Biochemist: The target is the damage-inducible protein DinB from Sphingobacteriaceae: MQSFRDKLDDLLNYTFIADKRIISVFESMTSPIPQAEALFSHVLNSQHIWVKRMQYEPQEYERFQHHSVSNFRQIQAENASLLRYCLDTYPLETRVSYANSQGEEFTDAVGDILFHVINHSTYHRAQIASIFRKGGYQPPVTDYIFMKREGLL

The starting minibinder is: QEDPEALYRQIMSYARKLPNADYLIRLARRAFRRVRRLAKKDPDVAEYYFAQLRGILKRLRAEYRRQQQ

Folding the sequences together gives this model.
Amino acid sequence: MQSFRDKLDDLLNYTFIADKRIISVFESMTSPIPQAEALFSHVLNSQHIWVKRMQYEPQEYERFQHHSVSNFRQIQAENASLLRYCLDTYPLETRVSYANSQGEEFTDAVGDILFHVINHSTYHRAQIASIFRKGGYQPPVTDYIFMKREGLL
Amino acid sequence: QEDPEALYRQIMSYARKLPNADYLIRLARRAFRRVRRLAKKDPDVAEYYFAQLRGILKRLRAEYRRQQQ
Repeated sequence: MQSFRDKLDDLLNYTFIADKRIISVFESMTSPIPQAEALFSHVLNSQHIWVKRMQYEPQEYERFQHHSVSNFRQIQAENASLLRYCLDTYPLETRVSYANSQGEEFTDAVGDILFHVINHSTYHRAQIASIFRKGGYQPPVTDYIFMKREGLL
Repeated sequence: QEDPEALYRQIMSYARKLPNADYLIRLARRAFRRVRRLAKKDPDVAEYYFAQLRGILKRLRAEYRRQQQ
């Protein structure tokens, strides 16, 4: 029986691989799509902000800050490493206190934060795939179960 | 470029030194199997799992030094 922590590890690995495939499409573009770049930048910023909240460190990126495609791989790799560190280090029931940009205070469990990061990336990845199709680019295959069959997870 | 097998052996050496590190050792075994399986099939994904091994070793070293203090 796989534990909840082991499932979160599996899903973080999935999220990394799926988002890496999205980055590969961005890197292949000859006609950039700024709307898609803004959404993926937001995905990367959100991952970064949640890591910084769990570590009680100041964020370096704003929620909607734009990143160049050439920086996507580096930021993604850093986020993935730090998200894994948080998963491996904190009990999932650990409470994290933080404030949003309006100063409202919240407290959430590490396990819920990690699930949110996974879910948030998946939500926006679907939006990005739709934008890719409209722009004439083939979205990558990112079905979770196919990656399991291929032994990627 | 460090050899994944050498890195894995370094990680496993901490199983005797840190008897409370069973979770990290289990994670390392899984990651190492993925590195070996994927090295030729998908080198970029294999590198992602290899980076996990490096992170585990770094954490084991830090924990060991903490216990020596």

How does it sit?

Structural biologist: The structures and binding effects here are all computed, not measured. On binder helix 2, Y23 and L24 lie against target D88, R30 forms salt bridges with target D6 and D9, and R34 and R37 hydrogen-bond to the backbone of the target's tail, at L153 and G151. On helix 3, Y48 and Y49 meet target N13, while R59 reaches target D88 and T89. This is our initial working design.

Biochemist: Do R to Y at position 30 and R to E at position 37 compromise predicted recognition?

Structural biologist: Yes, severely. With no reliable pose, the new contacts are unknown. Both helix 2 arginines are gone, and glutamate cannot donate the hydrogen bond that R37 gives to target G151, which may contribute.

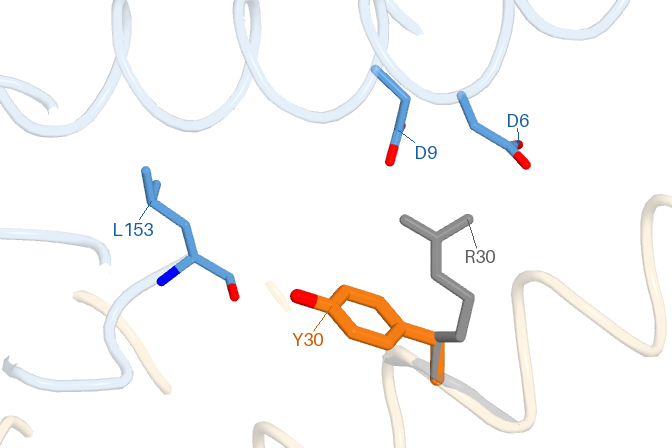
R to Y at position 30, overlaid on the earlier pose near target D6 and D9, with the old side chain gray, the new orange and target residues blue. Dashes in these pictures mark polar contacts in a single prediction; only those that persist from model to model count as bonds in the text.

Biochemist: What is the expected outcome of V to M at position 45 with Q to W at position 52?

Structural biologist: Probably much diminished binding, with no dependable placement. In the working design, V45 nestles against target I17 and L152, and Q52 against target R84. Both replacements are larger and may crowd helix 3 off the surface.

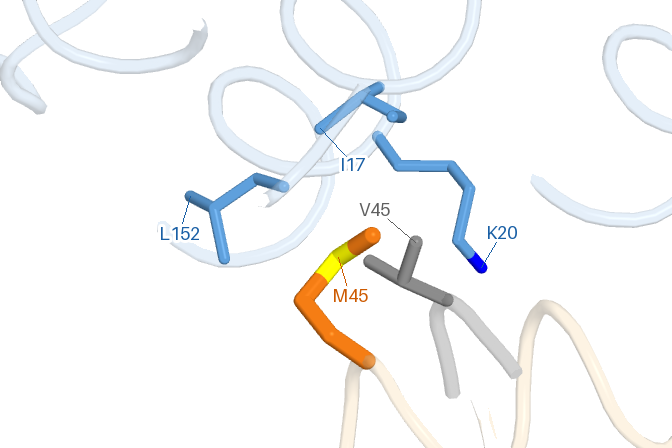
V to M at position 45, with target I17, K20 and L152.

Biochemist: Compare L to A at position 7, Y to F at position 48 and R to I at position 59 with the working design.

Structural biologist: Binding is likely impaired. Position 7, in helix 1, makes no lasting target contact either way. F48 stays against target N13 and F16 and adds I17, but lacks the hydroxyl that bonded to N13 and R84. I59 trades hydrogen bonds for contact with target Y85 and T89. No single substitution can be blamed.

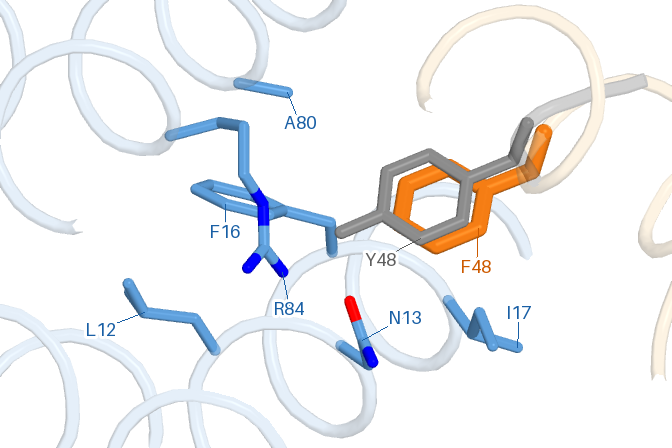
Y to F at position 48, with target N13, F16, I17 and R84.

Biochemist: Would Y to R at position 23 with Y to L at position 48 bind better or worse?

Structural biologist: About the same, by prediction. R23 gains a salt bridge with target D88 but sits near the like charge of target R5. L48 covers target N13, F16 and I17 without hydrogen bonds, so the tyrosine hydroxyl seems dispensable in this combination. The working design stays.

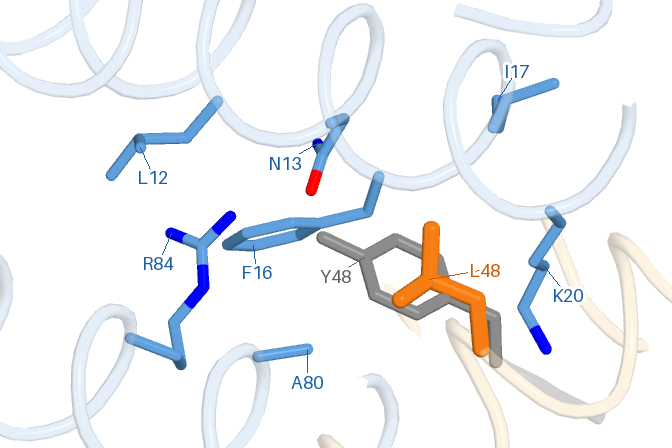
Y to L at position 48, with target N13, F16 and I17.

Biochemist: Do L to F at position 38 and V to F at position 45 compromise recognition?

Structural biologist: Yes, predicted recognition suffers, and the pose is uncertain. L38 in helix 2 and V45 in helix 3 both touch target L152. Two rigid rings may be too bulky around that leucine.

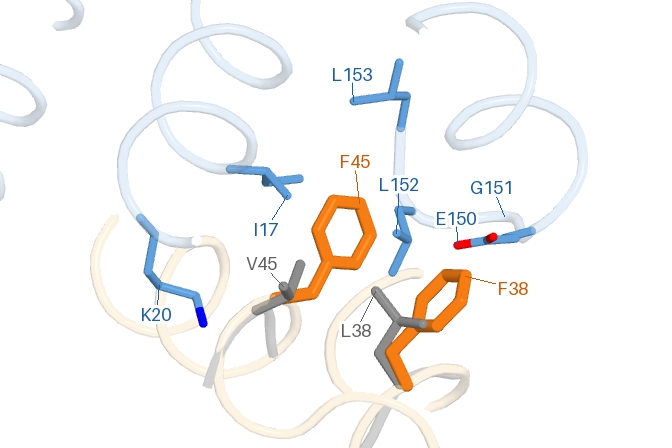
V to F at position 45 and L to F at position 38, overlaid on the earlier pose near target I17 and L152.

Biochemist: What should we expect from Y to Q at position 23 with R to Y at position 59?

Structural biologist: Probably unchanged binding, so neither is kept. Q23 touches target R5 but no longer D88, and Y59 replaces hydrogen bonds with packing against target Y85 and T89. Binder R34 loses its bond to the tail and pairs with target D9. Gains and losses may cancel.

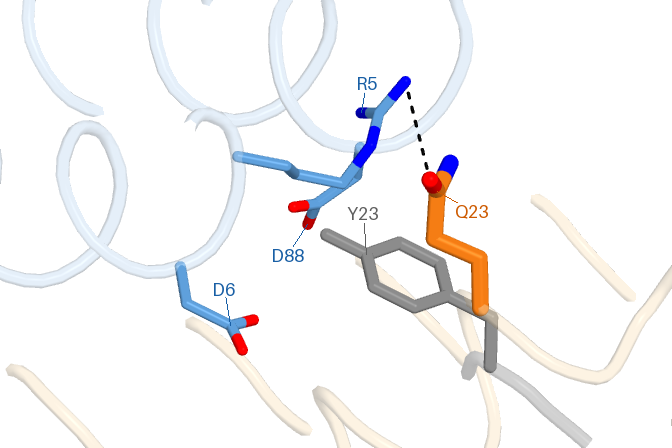
Y to Q at position 23, with target R5, D6 and D88.

Biochemist: Against the working design, how do R to H at position 30, L to I at position 38 and Q to L at position 52 fare?

Structural biologist: Binding is likely greatly impaired, and no trustworthy pose emerges. The old side chains met target D6 and D9, L152, and R84, respectively. Leucine may suit that charged arginine less than glutamine does, but three sites change at once.

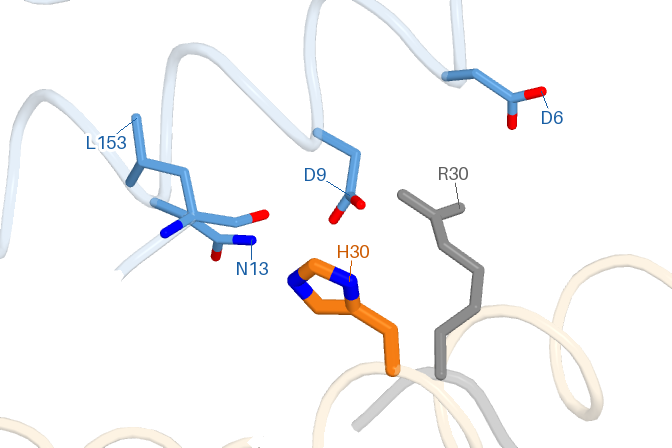
R to H at position 30, with target D6, D9 and N13.

Biochemist: Is binding better or worse with L to A at position 24, Y to F at position 48 and R to F at position 59?

Structural biologist: Worse, in the model. The short A24 loses touch with target D88. F48 again gives up hydrogen bonds while adding target I17, and F59 meets only target Y85. Losing two contacts with D88 together may be part of the cost.

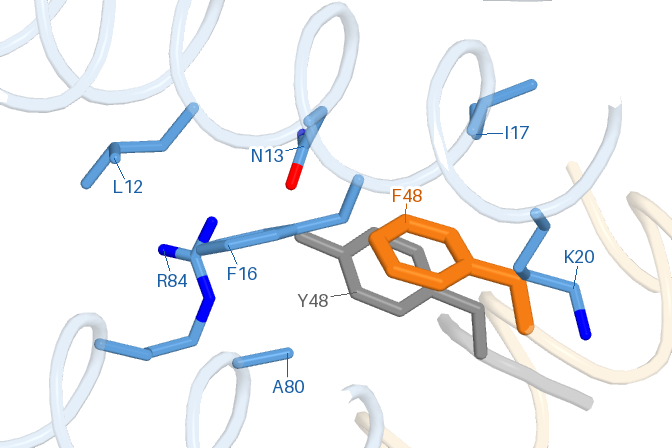
Y to F at position 48, with target N13, F16 and I17.

Biochemist: Do R to K at position 30 and K to R at position 41 compromise recognition?

Structural biologist: No, predicted recognition improves. K30 loses the salt bridges to target D6 and D9, so those appear nonessential. At the end of helix 2, where lysine had no stable contact, R41 hydrogen-bonds to the backbone of target E150. That extra hold on the tail may explain the gain. This variant becomes the working design.

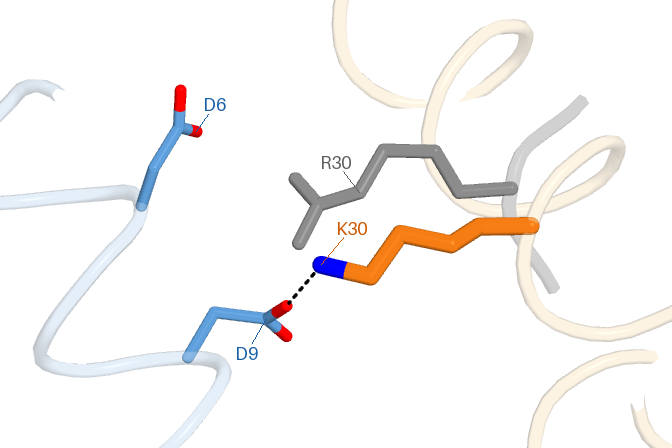
R to K at position 30, with target D6 and D9.

Biochemist: What is the expected outcome of Y to Q at position 23 with R to E at position 34?

Structural biologist: Probably far weaker binding, without a credible pose. Y23 had contacted target R5 and D88, and R34 target L153. Q23 was tolerated in another combination, so suspicion falls on E34, which cannot donate R34's hydrogen bond and brings negative charge near target D9.

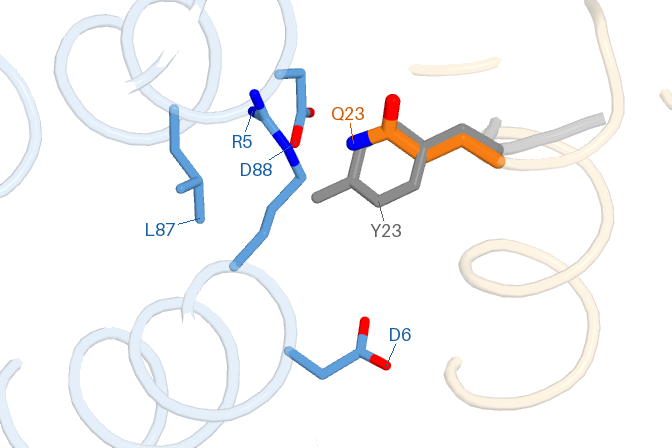
Y to Q at position 23, overlaid on the earlier pose near target R5 and D88.

Biochemist: Compare Y to I at position 23 plus R to I at position 59 with the working design.

Structural biologist: Likely impaired binding. I23 no longer holds target R5 or D88. In the working design, R59 touches target Y85, pairs with D88 and bonds to T89, whereas I59 keeps only Y85. This end of the interface loses contacts from both helices.

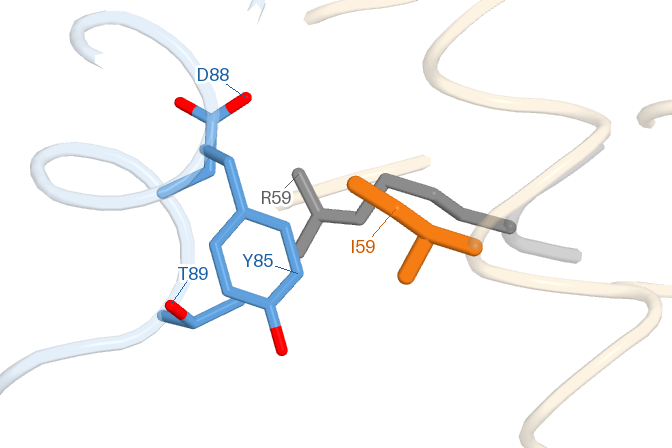
R to I at position 59, with target Y85, D88 and T89.

Biochemist: Would L to Q at position 38, Y to F at position 49 and R to L at position 59 bind better or worse?

Structural biologist: The prediction is worse. Q38 leaves target L152 to bond with the G151 backbone. F49 keeps target N13 but loses I17 and the hydrogen bond to L152. L59 touches target Y85 and T89 without polar bonds. Binder D42 and V45 also release L152, so a loosened tail is one possible cause.

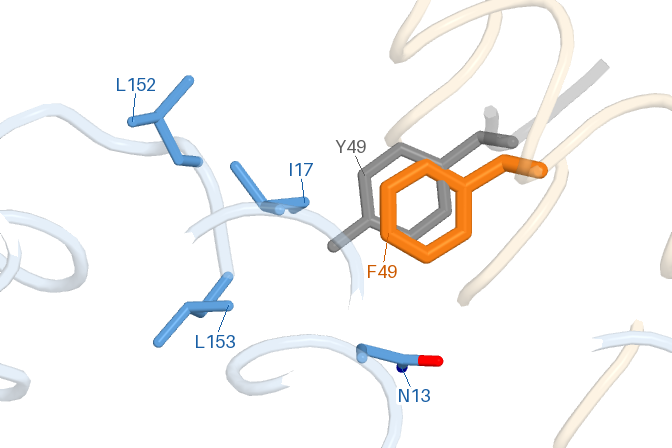
Y to F at position 49, with target N13, I17 and L152.

Biochemist: Do L to Y at position 27, R to N at position 34 and Y to K at position 48 compromise recognition?

Structural biologist: Yes, heavily, in a prediction that settles on no clear pose. L27 had touched target D88, and R34 target L153. Asparagine has less reach than arginine, and K48 would put a charge against the nonpolar target F16 and I17. Any of the three could matter.

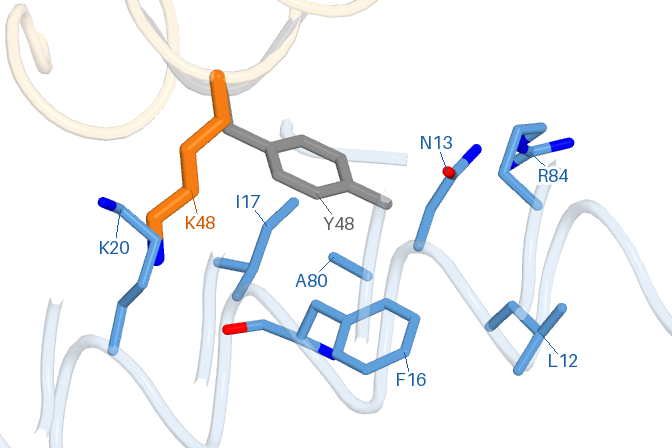
Y to K at position 48, overlaid on the earlier pose near target N13, F16 and I17.

Biochemist: What is expected from R to V at position 34 with V to F at position 45?

Structural biologist: Probably sharply diminished binding, again with uncertain placement. Valine cannot make R34's bond to target L153, and phenylalanine may overfill the space by target I17 and L152. Both positions recur in poor variants, though never changed alone.

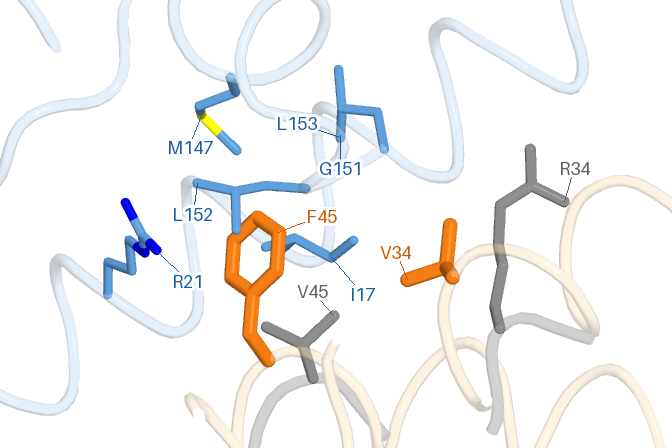
V to F at position 45 and R to V at position 34, with target I17, L152 and L153.

Biochemist: How do Y to R at position 23, R to G at position 41 and D to N at position 44 compare with the working design?

Structural biologist: Binding is likely much impaired. R23 sits near target R5 with no compensating salt bridge to D88. G41 loses the bond to target E150, and neutral N44 only grazes target K20, where aspartate formed a salt bridge. These electrostatic losses plausibly add up.

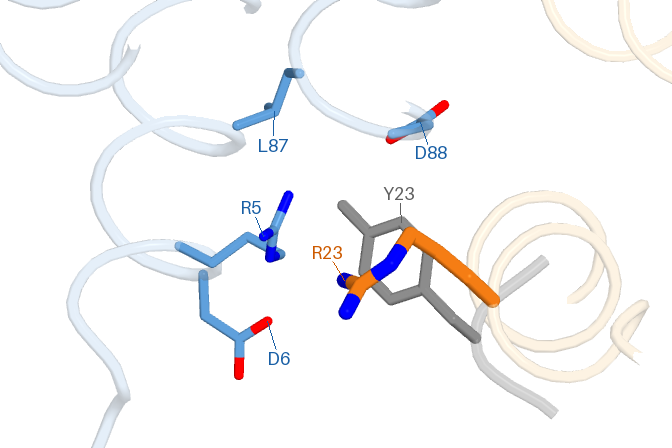
Y to R at position 23, with target R5 and D88.

Biochemist: Would L to H at position 27 with Y to N at position 49 bind better or worse?

Structural biologist: Far better, by prediction. Where leucine only touched target D88, H27 hydrogen-bonds to D6 and D88 and lies against R5 and D9. N49 gives up target I17 and L152 but bonds to N13 and R84. Binder K30 and R34 gain salt bridges with target D10 and D9. Compact hydrogen-bonding side chains seem to suit this polar surface, and both carry forward into the working design.

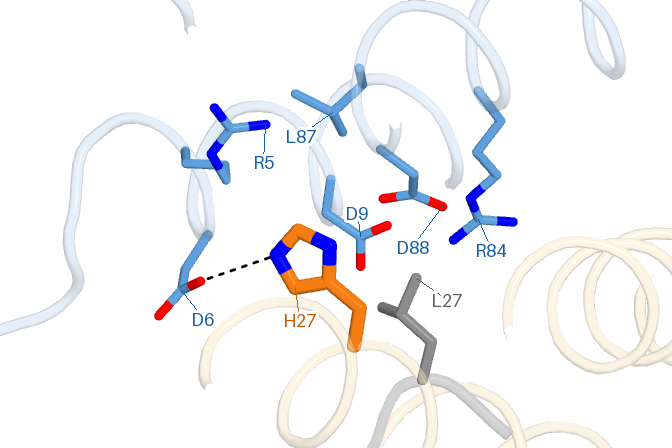
L to H at position 27, with target R5, D6, D9 and D88.

Biochemist: Do Y to S at position 23 and R to T at position 37 compromise recognition?

Structural biologist: Yes, the modelled recognition weakens. S23 scarcely reaches target R5 and loses D88, while T37 loses the bond to target G151. Both are probably too short, and new hydrogen bonds from binder R33 and Y48 do not compensate.

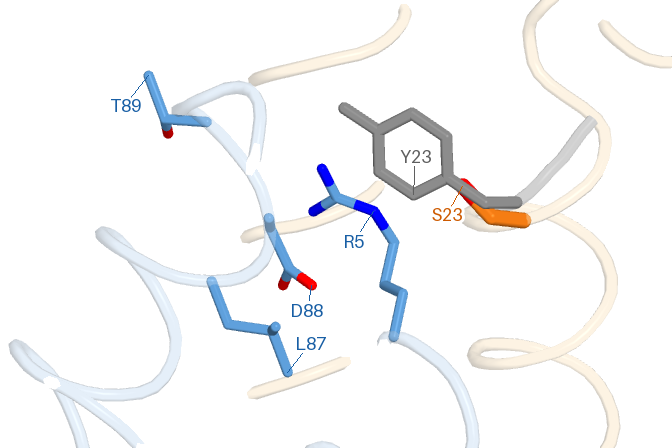
Y to S at position 23, with target R5 and D88.

Biochemist: What is the expected outcome of Q to R at position 10, R to L at position 36 and R to I at position 59?

Structural biologist: Probably improved binding, and all three are kept. Positions 10 and 36 have no persistent target contact before or after. I59 exchanges a hydrogen bond to target T89 for packing against Y85, D88 and T89, and binder K58 joins it at Y85. Since I59 also appeared in poorer variants, any benefit may depend on context.

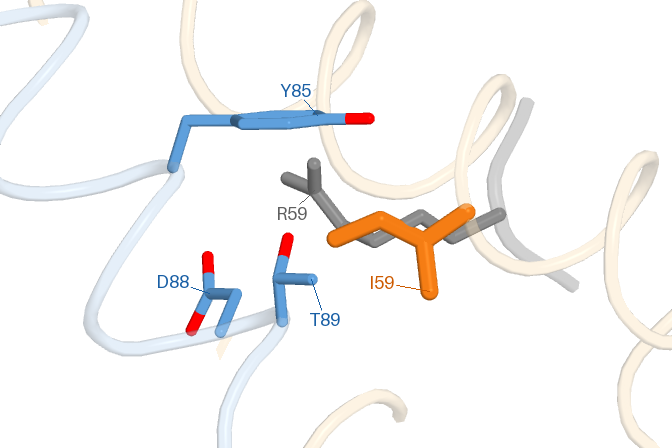
R to I at position 59, with target Y85, D88 and T89.

Biochemist: Which design comes out best overall?

Structural biologist: That one, with a confidently modelled interface and far better predicted binding than the start: QEDPEALYRRIMSYARKLPNADYLIRHARKAFRRVLRLAKRDPDVAEYNFAQLRGILKILRAEYRRQQQ

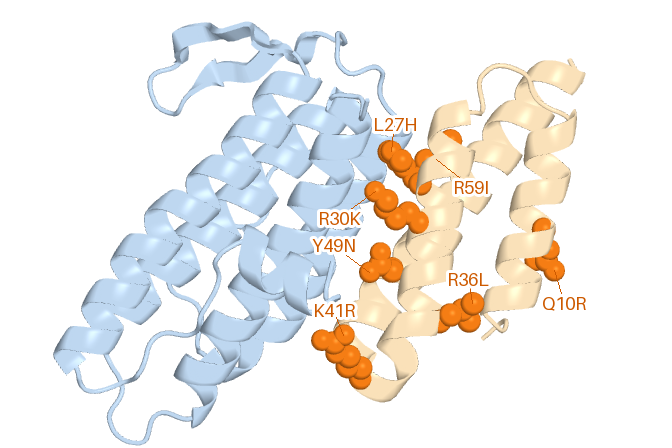
The final complex, with the target pale blue, the binder pale orange and side chains that differ from the start as orange spheres.

Biochemist: So what does this target want from a binder?

Structural biologist: The predictions favor a polar center, with binder H27, N49 and Q52 hydrogen-bonding among target D6, D9, N13, R84 and D88. Positive side chains at binder positions 26, 30 and 34 complement the target's aspartates, and arginines at 34, 37 and 41 hold its tail backbone. Binder D42 and D44 pair with target K20 and R73.

For packing, they favor a small V45 and a large, uncharged side chain at 48 against target F16, Y23 against target R5 and D88, and, in this setting, I59 against target Y85 and T89.

They disfavor extra bulk at 45, large nonpolar residues at 52, shortening 23 to serine, and removing or reversing the charges facing the tail. Every variant combines substitutions, so each preference remains an inference.